The surface this nanobody covers is a mostly greasy patch built from helices, strands and loops, with aromatic and aliphatic side chains at its centre, arginines at its edges and a run of acidic residues near the end of the chain. It belongs to a ketosteroid isomerase-related protein from Actinomycetes, and the stretch used here may be one domain of it. All of what follows, poses and outcomes alike, is computed from predicted structures judged at the interface; nothing is measured.

Target sequence: MTTESSKTLALDFLQHHLASDQWILDNVHDDFEMSYEHDPGTFPRAGMPPLSKANLRSFGETARAIWGTGEGAVRQTPYGLVIAEGDHVAVQVFVTGTTPGGKQLNNRTAFFFEIKDGQVHRVRLHEDTAYIMKNWGDEVEDLDDNRVE

Starting nanobody sequence: DVQLVESGGGLVQPGGSLRLSCAASGRTSSIFAMGWFRQAPGKAREFVVAIINGVSISDAVSLEGRFTISRDNAKNTVYLQINSLRPEDTAVYYCASLVKLLGLMVNFPQSMDYWGQGTLVTVSS

Modelled complex:
């Protein structure tokens, strides 16, 4: 796979994996793993196991259920460097979303991809944990309980 | 804080049905997801089904169709309807709630914030 093809696939992952189960089926390797890179001793949900391909699908369903598919839906937008070498891609990603209750996610992240057999094989996510702890470390209030009905 | 109390467990025959209830109290306005988990003797606790904004979420293909979650927001209660019970469904069933988002990353059961005491379901052989 060319470096440009690997870069395109990584960017497509950011656009589609939260929105489409079919895209995951077609473009994600069967032995896929996605890990959240942080020190287990310093982040409240540290030590979460890597997401498998099956977990990635249900993670997408969960994200759509929490954030919706409309104006507040989670968006993963490249905002800085997109670097690729062989089957490896690194990209700076702005992760945004608005809960039904109006609370905004504005997280600056870095995604590291490994491509294998033309499919997304590994994803390693680094995020601004100081931002998350400061703004998302408390119980969520006013998630708009009326939408559950 | 949120308190969760499960009820409805018991002894049933194979092929039977049960409806479990989980009543939430305390700061229930902060709950944005509730779910059911189970733990058979000697096994890890496993995710069964969750409900988030009226949408049912499940990881386990083998559980699809037999386990149905519903929520009564007026009573702050979720229900688990279990049909076509099998001996391998024997487990302690736990209700749990999620009240903290830590960004986007949500995984079950590791993300759940509050847990009930559990209710035992025994399916006779």

Residues are numbered sequentially along each chain. In the starting model, CDR3 does most of the covering. Binder L101 sits on target I66, W67 and W136, L104 on target L18, F59, W67 and V74, and D113 forms a salt bridge with target R45. Binder Y114 hydrogen-bonds to target E139. From CDR1, F32 rests on target I66, V140 and L143; from CDR2, the N53 side chain hydrogen-bonds to the backbone of target A65. This design is the first running best.

Q: What happens when two CDR3 residues change together, L101→M/Y114→D?

A: Predicted affinity falls, and the running best stays. M101 keeps target W136 and gains L143 but leaves I66 and W67. D114 has no steady partner, where Y114 had a hydrogen bond to target E139. Binder K100 also loses E139, and V106 loses target T62. An acidic side chain facing acidic E139 is probably unwelcome, though the two swaps are not separated.

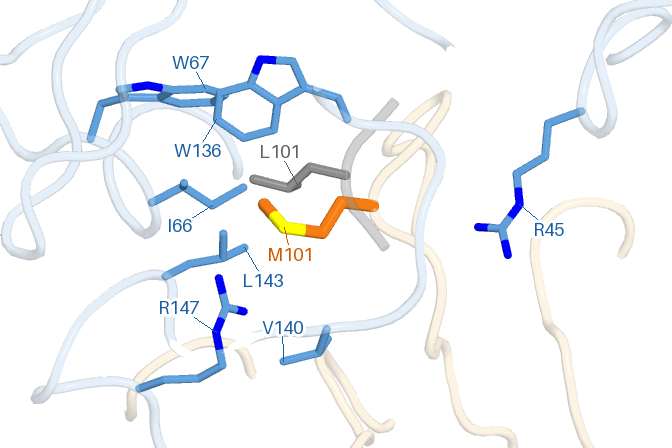
Close-up of L101→M, with the old side chain gray, the new one orange and target residues blue, including I66, W67, W136 and L143. Dashes in these pictures mark polar contacts in a single prediction; some don't hold up in repeat predictions, and the text doesn't count them.

Q: How does the CDR3 mutant L98→K/D113→L/Y114→W fare?

A: The modelled interface deteriorates sharply, so nothing is carried forward. Before the swaps, L98 only grazes target R45, D113 holds R45 in a salt bridge, and Y114 hydrogen-bonds to target E139. Afterwards the model cannot place the binder with confidence, so no new contacts can be read. Losing the negative charge beside R45 may contribute, but three swaps share the blame.

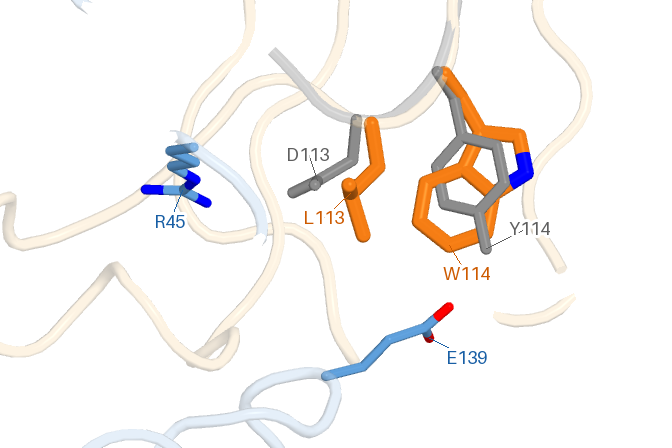
Close-up of Y114→W and D113→L, laid onto the earlier design's pose, with target R45 and E139.

Q: What if two hydroxyls go, with S30→G in CDR1 and Y114→F in CDR3?

A: This mutant is less likely to bind, by the model, and is set aside. S30 and Y114 each hydrogen-bond to target E139 in the running best. G30 merely grazes target V140, and F114 finds no steady contact. Nearby, F32 leaves V140, while V99 loses E139 and its backbone pairing with V140. The likely reason is that neither new side chain can hydrogen-bond to E139.

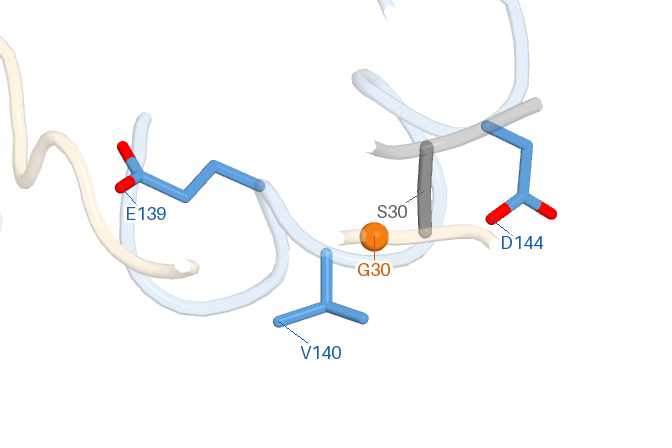
Close-up of S30→G, with target E139, V140 and D144.

Q: What does F32→Q in CDR1 do alongside N53→F in CDR2?

A: The pair is predicted to be very harmful, and the running best is unchanged. F32 had been resting on target I66, V140 and L143, and N53 had been bonding to the backbone of target A65. The mutant yields no trustworthy placement. Polar glutamine is probably a poor match for that greasy trio, though the loss of N53 could matter as much.

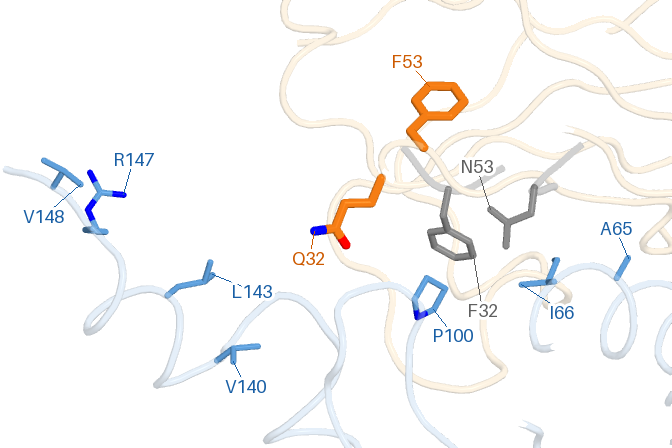
Close-up of F32→Q and N53→F, with target residues including A65, I66, V140 and L143.

Q: Can F32→I in CDR1 be combined with L101→K in CDR3?

A: Predicted affinity falls steeply, and both swaps are dropped. F32 starts on target I66, V140 and L143; L101 starts on I66, W67 and W136. The model loses its grip on where the binder sits, so the new side chains have no dependable contacts. A charged lysine among greasy residues is the likelier problem, since isoleucine is at least still greasy.

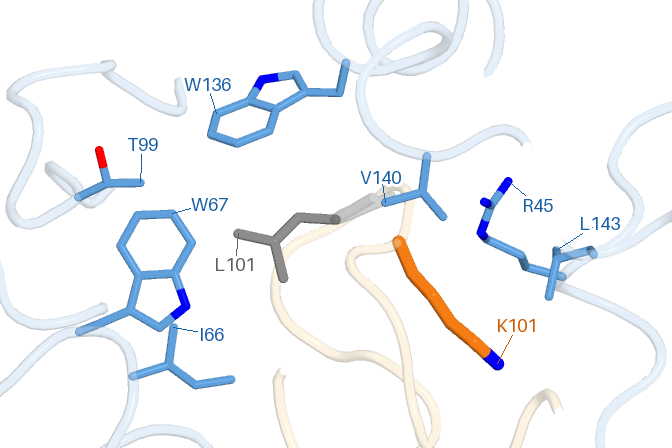
Close-up of L101→K, with target residues including I66, W67, W136 and V140.

Q: What follows from the CDR3 mutant L98→D/L104→D/D113→T?

A: The modelled interface deteriorates by a wide margin, leaving the running best in place. L98 touches little beyond the edge of target R45, but L104 is surrounded by target L18, F59, W67 and V74, and D113 has its salt bridge with R45. No reliable pose remains. Putting a charge at 104, among greasy and aromatic residues, is a plausible cause, not an isolated one.

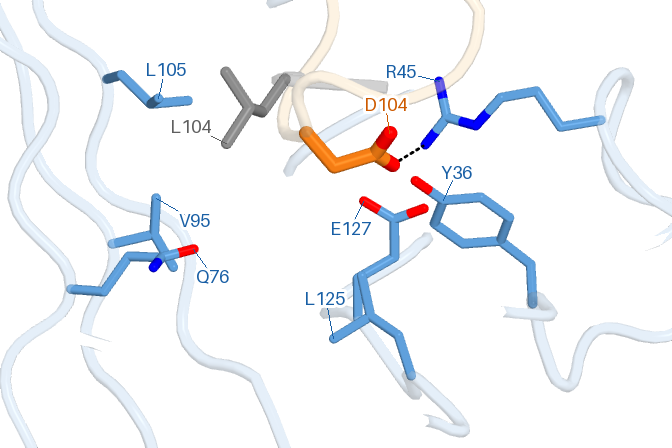
Close-up of L104→D, with target residues including Y36, R45, L105 and E127.

Q: And one swap in each region: T28→Y in CDR1, D59→K in CDR2, L98→V in CDR3?

A: The combination is much less likely to bind, by the model, and is not kept. Only D59 has a firm contact to lose, a hydrogen bond to target S58; T28 has no steady partner and L98 only grazes R45. The mutant cannot be placed confidently. These modest contacts do not explain so large a fall.

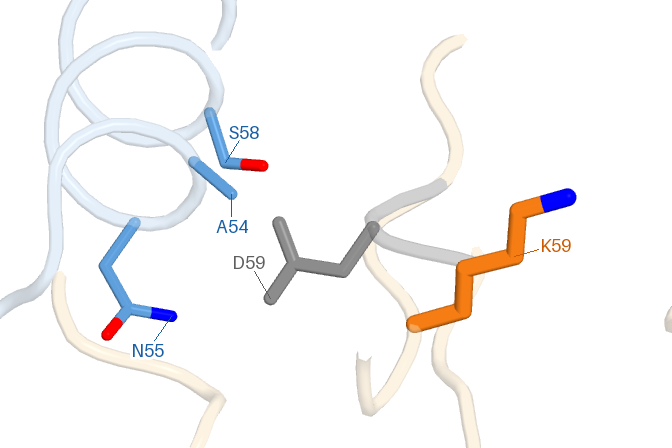
Close-up of D59→K, with target A54, N55 and S58.

Q: What is the effect of K100→R/G103→P in CDR3?

A: Predicted affinity rises, and both swaps join the running best. K100 touched target E139 and used its backbone to hydrogen-bond to R45. R100 gives up that bond but lies against G137, D138 and E139. P103 now rests on R45, where G103 had only light contacts. Elsewhere, L101 trades target I66 for K103, L104 trades V74 for T62, M105 gains R45, and S30 loses its bond to E139. Arginine keeps lysine's positive charge on a larger side chain, which probably suits this acidic stretch, but the proline may share the credit.

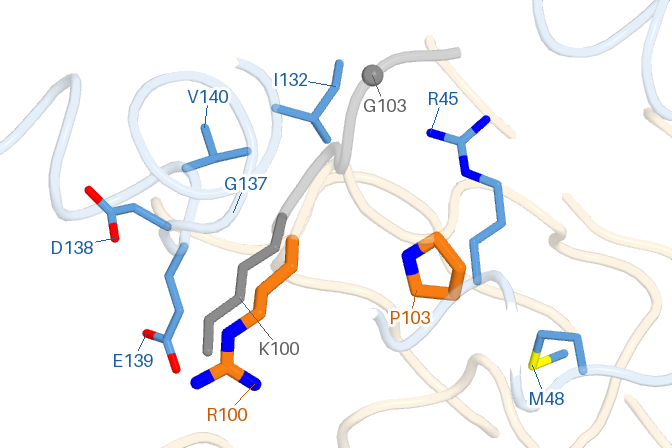
Close-up of K100→R and G103→P, with target residues including R45, G137, D138 and E139.

Q: With R100 and P103 in place, what do N53→R in CDR2 and L102→Y in CDR3 bring?

A: The mutant is predicted to be harmful, so neither swap is kept. R53 loses N53's bond to the backbone of target A65 and rests on P100 instead. Y102 looks busier than L102: it keeps W136, adds I132 and hydrogen-bonds to E127. Binder L101 regains I66 but leaves K103, while M105 loses R45 and Q110 loses M48. Binder R100 also comes close to target R45, and that meeting of like charges may be part of the cost.

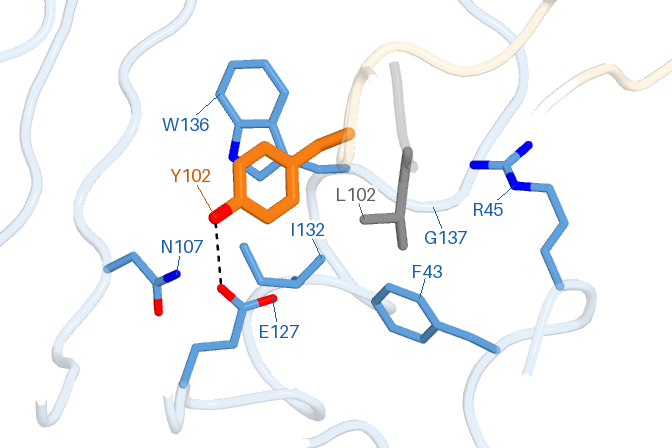
Close-up of L102→Y, with target residues including E127, I132 and W136.

Q: How does F32→M/D59→G/N107→V, one swap in each CDR, compare?

A: The modelled interface deteriorates, and the running best holds. The pose shifts. M32 touches target L143 in place of I66 and V140, G59 loses D59's hydrogen bond to N55, and V107 has only a glancing contact with T62. P103 gains L105, W136 and a backbone hydrogen bond to R45, yet I52 loses T62, and V99 loses both E139 and its backbone pairing with V140. Glycine has no side chain to replace the aspartate's bond, a likely part of the loss.

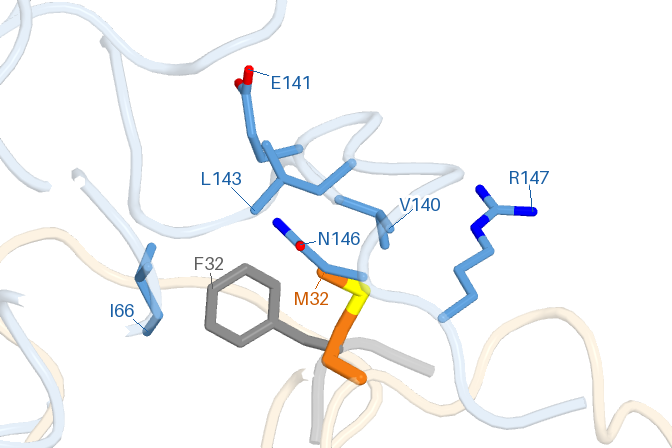
Close-up of F32→M, with target residues including I66, V140 and L143.

Q: What if two greasy CDR3 residues turn polar, L101→K/M105→N?

A: Predicted affinity falls heavily, and the pair is discarded. In the running best, L101 sits on target K103, W136 and V140, and M105 on Y36, R45, M48 and L51. With both changed, the model offers no dependable pose. Polar replacements probably fit these largely greasy surroundings badly, though which swap does more damage is unknown.

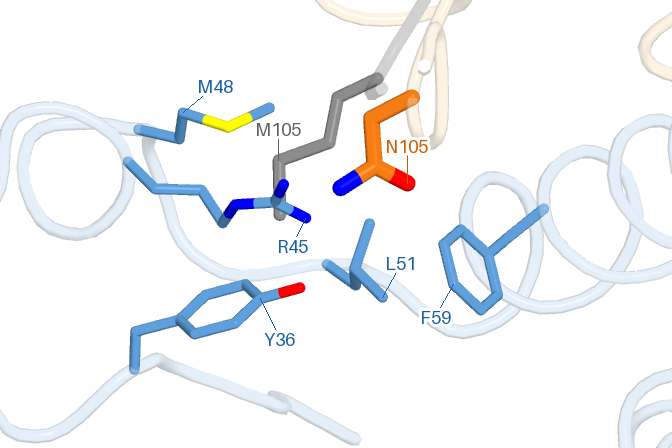
Close-up of M105→N, with target Y36, R45, M48, L51 and F59.

Q: What does the CDR3 mutant R100→L/L104→K do?

A: It is predicted to be very harmful, and R100 and L104 both stay. R100 lies along target G137, D138 and E139, and L104 sits on T62, I66 and W67. Neither replacement has a contact that can be trusted, because the pose itself is uncertain. The pair takes a positive charge away from acidic residues and puts one among greasy residues, a likely mismatch at both ends.

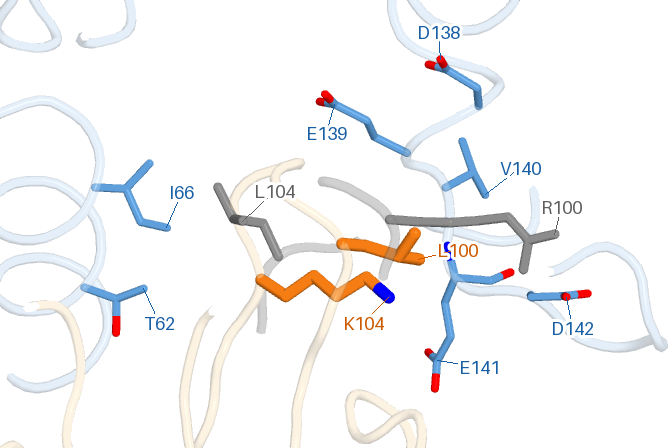
Close-up of R100→L and L104→K, with target residues including T62, I66, D138 and E139.

Q: Do S30→K and F32→L, both in CDR1, work together?

A: They make the binder far less likely to bind, by the model, and are left behind. S30 had touched target E141, and F32 had rested on I66 and V140. The binder now settles in a different pose, with neither K30 nor L32 in steady contact with the target. Simple chemistry does not explain this: lysine could suit acidic E141, and leucine is still greasy.

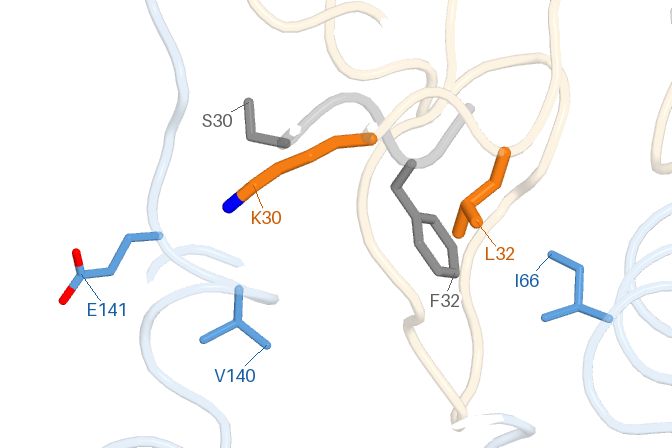
Close-up of F32→L and S30→K, with target I66, V140 and E141.

Q: What comes of F32→V in CDR1 with V99→T/L102→Y in CDR3?

A: The modelled interface improves, and all three swaps are carried forward. V32 keeps target I66 but gives up V140. T99 retains V99's contact with E139 and backbone pairing with V140, and adds a hydrogen bond to E139. Y102 again hydrogen-bonds to E127 and touches I132 and W136. Binder S29 gains bonds to E141 and L143, while L101 leaves K103 and Q110 leaves M48. Threonine's added hydroxyl is a plausible help, but the three effects are not separated.

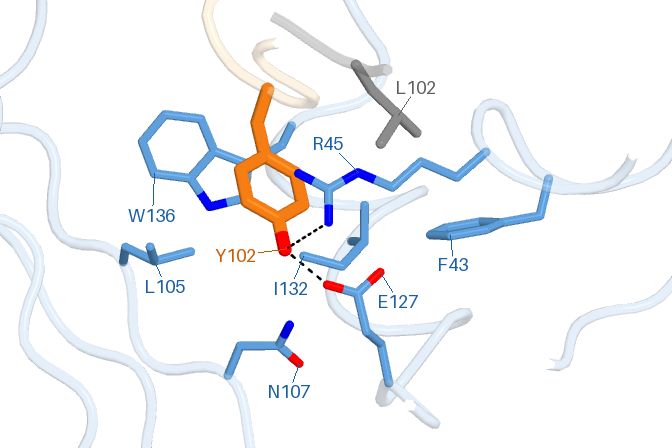
Close-up of L102→Y, with target residues including R45, E127, I132 and W136.

Q: Next, how do N53→R in CDR2 and N107→W in CDR3 change the running best?

A: Predicted affinity falls, so both are dropped. The pose shifts, and the new contacts look plentiful. R53 replaces the bond to target A65 with one to the backbone of I66 and touches P100, L143 and R147. W107 hydrogen-bonds to T62, which N107 did not reach. Binder D59 bonds to target N55 and S58, but S29 loses its bonds to E141 and L143. R53 also sits near R147, and this closeness of like charges may be what costs it.

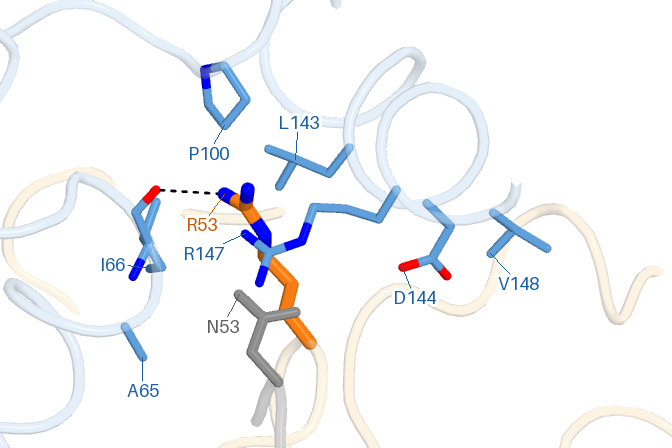
Close-up of N53→R, with target residues including A65, I66, P100, L143 and R147.

Q: What about V32→N in CDR1 plus P103→E/F108→W in CDR3?

A: The modelled interface deteriorates badly, and the running best stands. V32 had been on target I66, P103 on R45, and F108 on M48, P49, L51 and N55. No confident placement survives the swaps. Polar asparagine beside greasy I66 may be one cause; glutamate near R45 is not an obvious clash, so the contacts leave much unexplained.

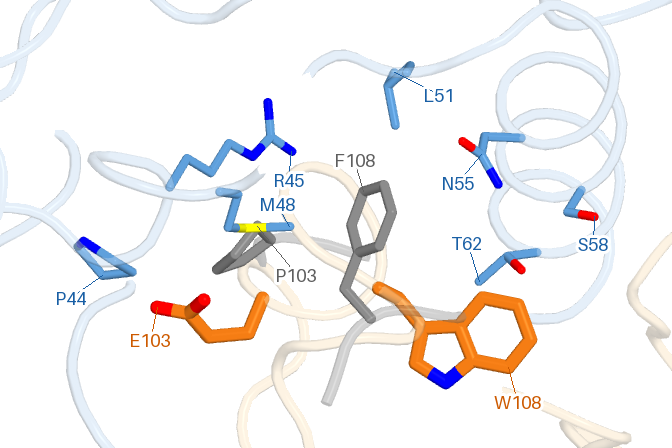
Close-up of F108→W and P103→E, laid onto the earlier design's pose, with target residues including R45, M48, L51 and N55.

Q: What if position 32 returns to its original residue, V32→F, together with N107→W?

A: The mutant is predicted to be helpful, and both swaps are kept. The pose shifts: F32 touches target V140 instead of I66, and W107 hydrogen-bonds to T62. Binder D59 gains hydrogen bonds to N55 and S58, and R100 gains contact with G137. In exchange, S29 loses its bonds to E141 and L143, and L101 leaves V140. Tryptophan's large side chain, able to hydrogen-bond, probably serves better here than asparagine, though F32 may deserve part of the credit.

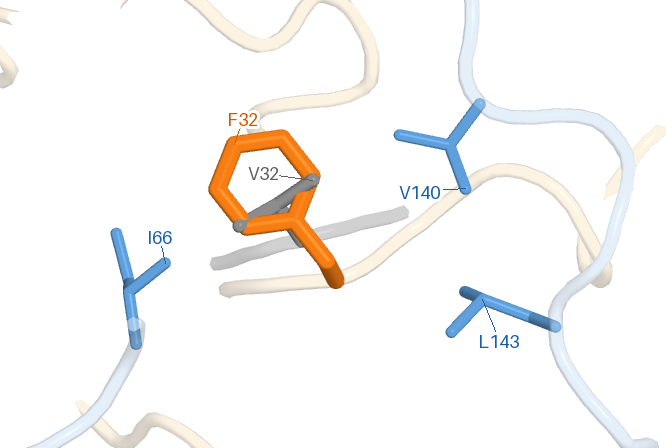
Close-up of V32→F, with target I66, V140 and L143.

Q: Where does the running best end up?

A: The last mutant is the overall best, and its modelled interface is predicted to be far better than the starting one. It differs from the start by V99→T/K100→R/L102→Y/G103→P/N107→W, with position 32 back to phenylalanine.

Final nanobody sequence: DVQLVESGGGLVQPGGSLRLSCAASGRTSSIFAMGWFRQAPGKAREFVVAIINGVSISDAVSLEGRFTISRDNAKNTVYLQINSLRPEDTAVYYCASLTRLYPLMVWFPQSMDYWGQGTLVTVSS

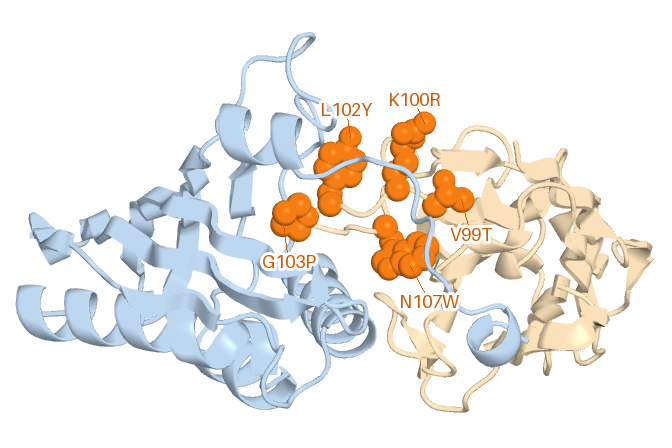
The whole final complex, with the target pale blue, the binder pale orange and the side chains that differ from the start as orange spheres.

Q: What does this target want from a binder?

A: The predictions favor a CDR3 that is greasy at its core and charged only where the target offers a partner. Leucine suits 101 and 104, near target I66, W67, W136 and F59; every mutant with a charge at either position falls far. Methionine at 105 and phenylalanine at 108 also belong to the greasy contact, though each was changed only in company.

Near target D138 and E139, the predictions favor arginine at 100, threonine at 99 and tyrosine at 114; in the final model all three hydrogen-bond in this stretch. Every replacement of Y114 appears in a mutant that falls. Tyrosine at 102 and tryptophan at 107 each appear in one losing mutant and one winning one, so their value seems to depend on their companions. Proline at 103 arrives with R100, and its own share is unknown.

In CDR2, asparagine at 53 is worth keeping for its bond to the backbone of A65: phenylalanine and arginine there appear only in losing mutants. Aspartate at 59 also looks useful, for its hydrogen bonds to target N55 and S58. In CDR1, phenylalanine at 32 is the safest choice. Valine is tolerated in one winning mutant, but isoleucine, leucine and methionine all sit in losing ones, so greasiness alone is not enough.

What to avoid, on these predictions, is charge among the greasy residues, acid facing E139, and extra positive charge near target R45 or R147. Since most swaps were tried together, these are leanings, not proofs.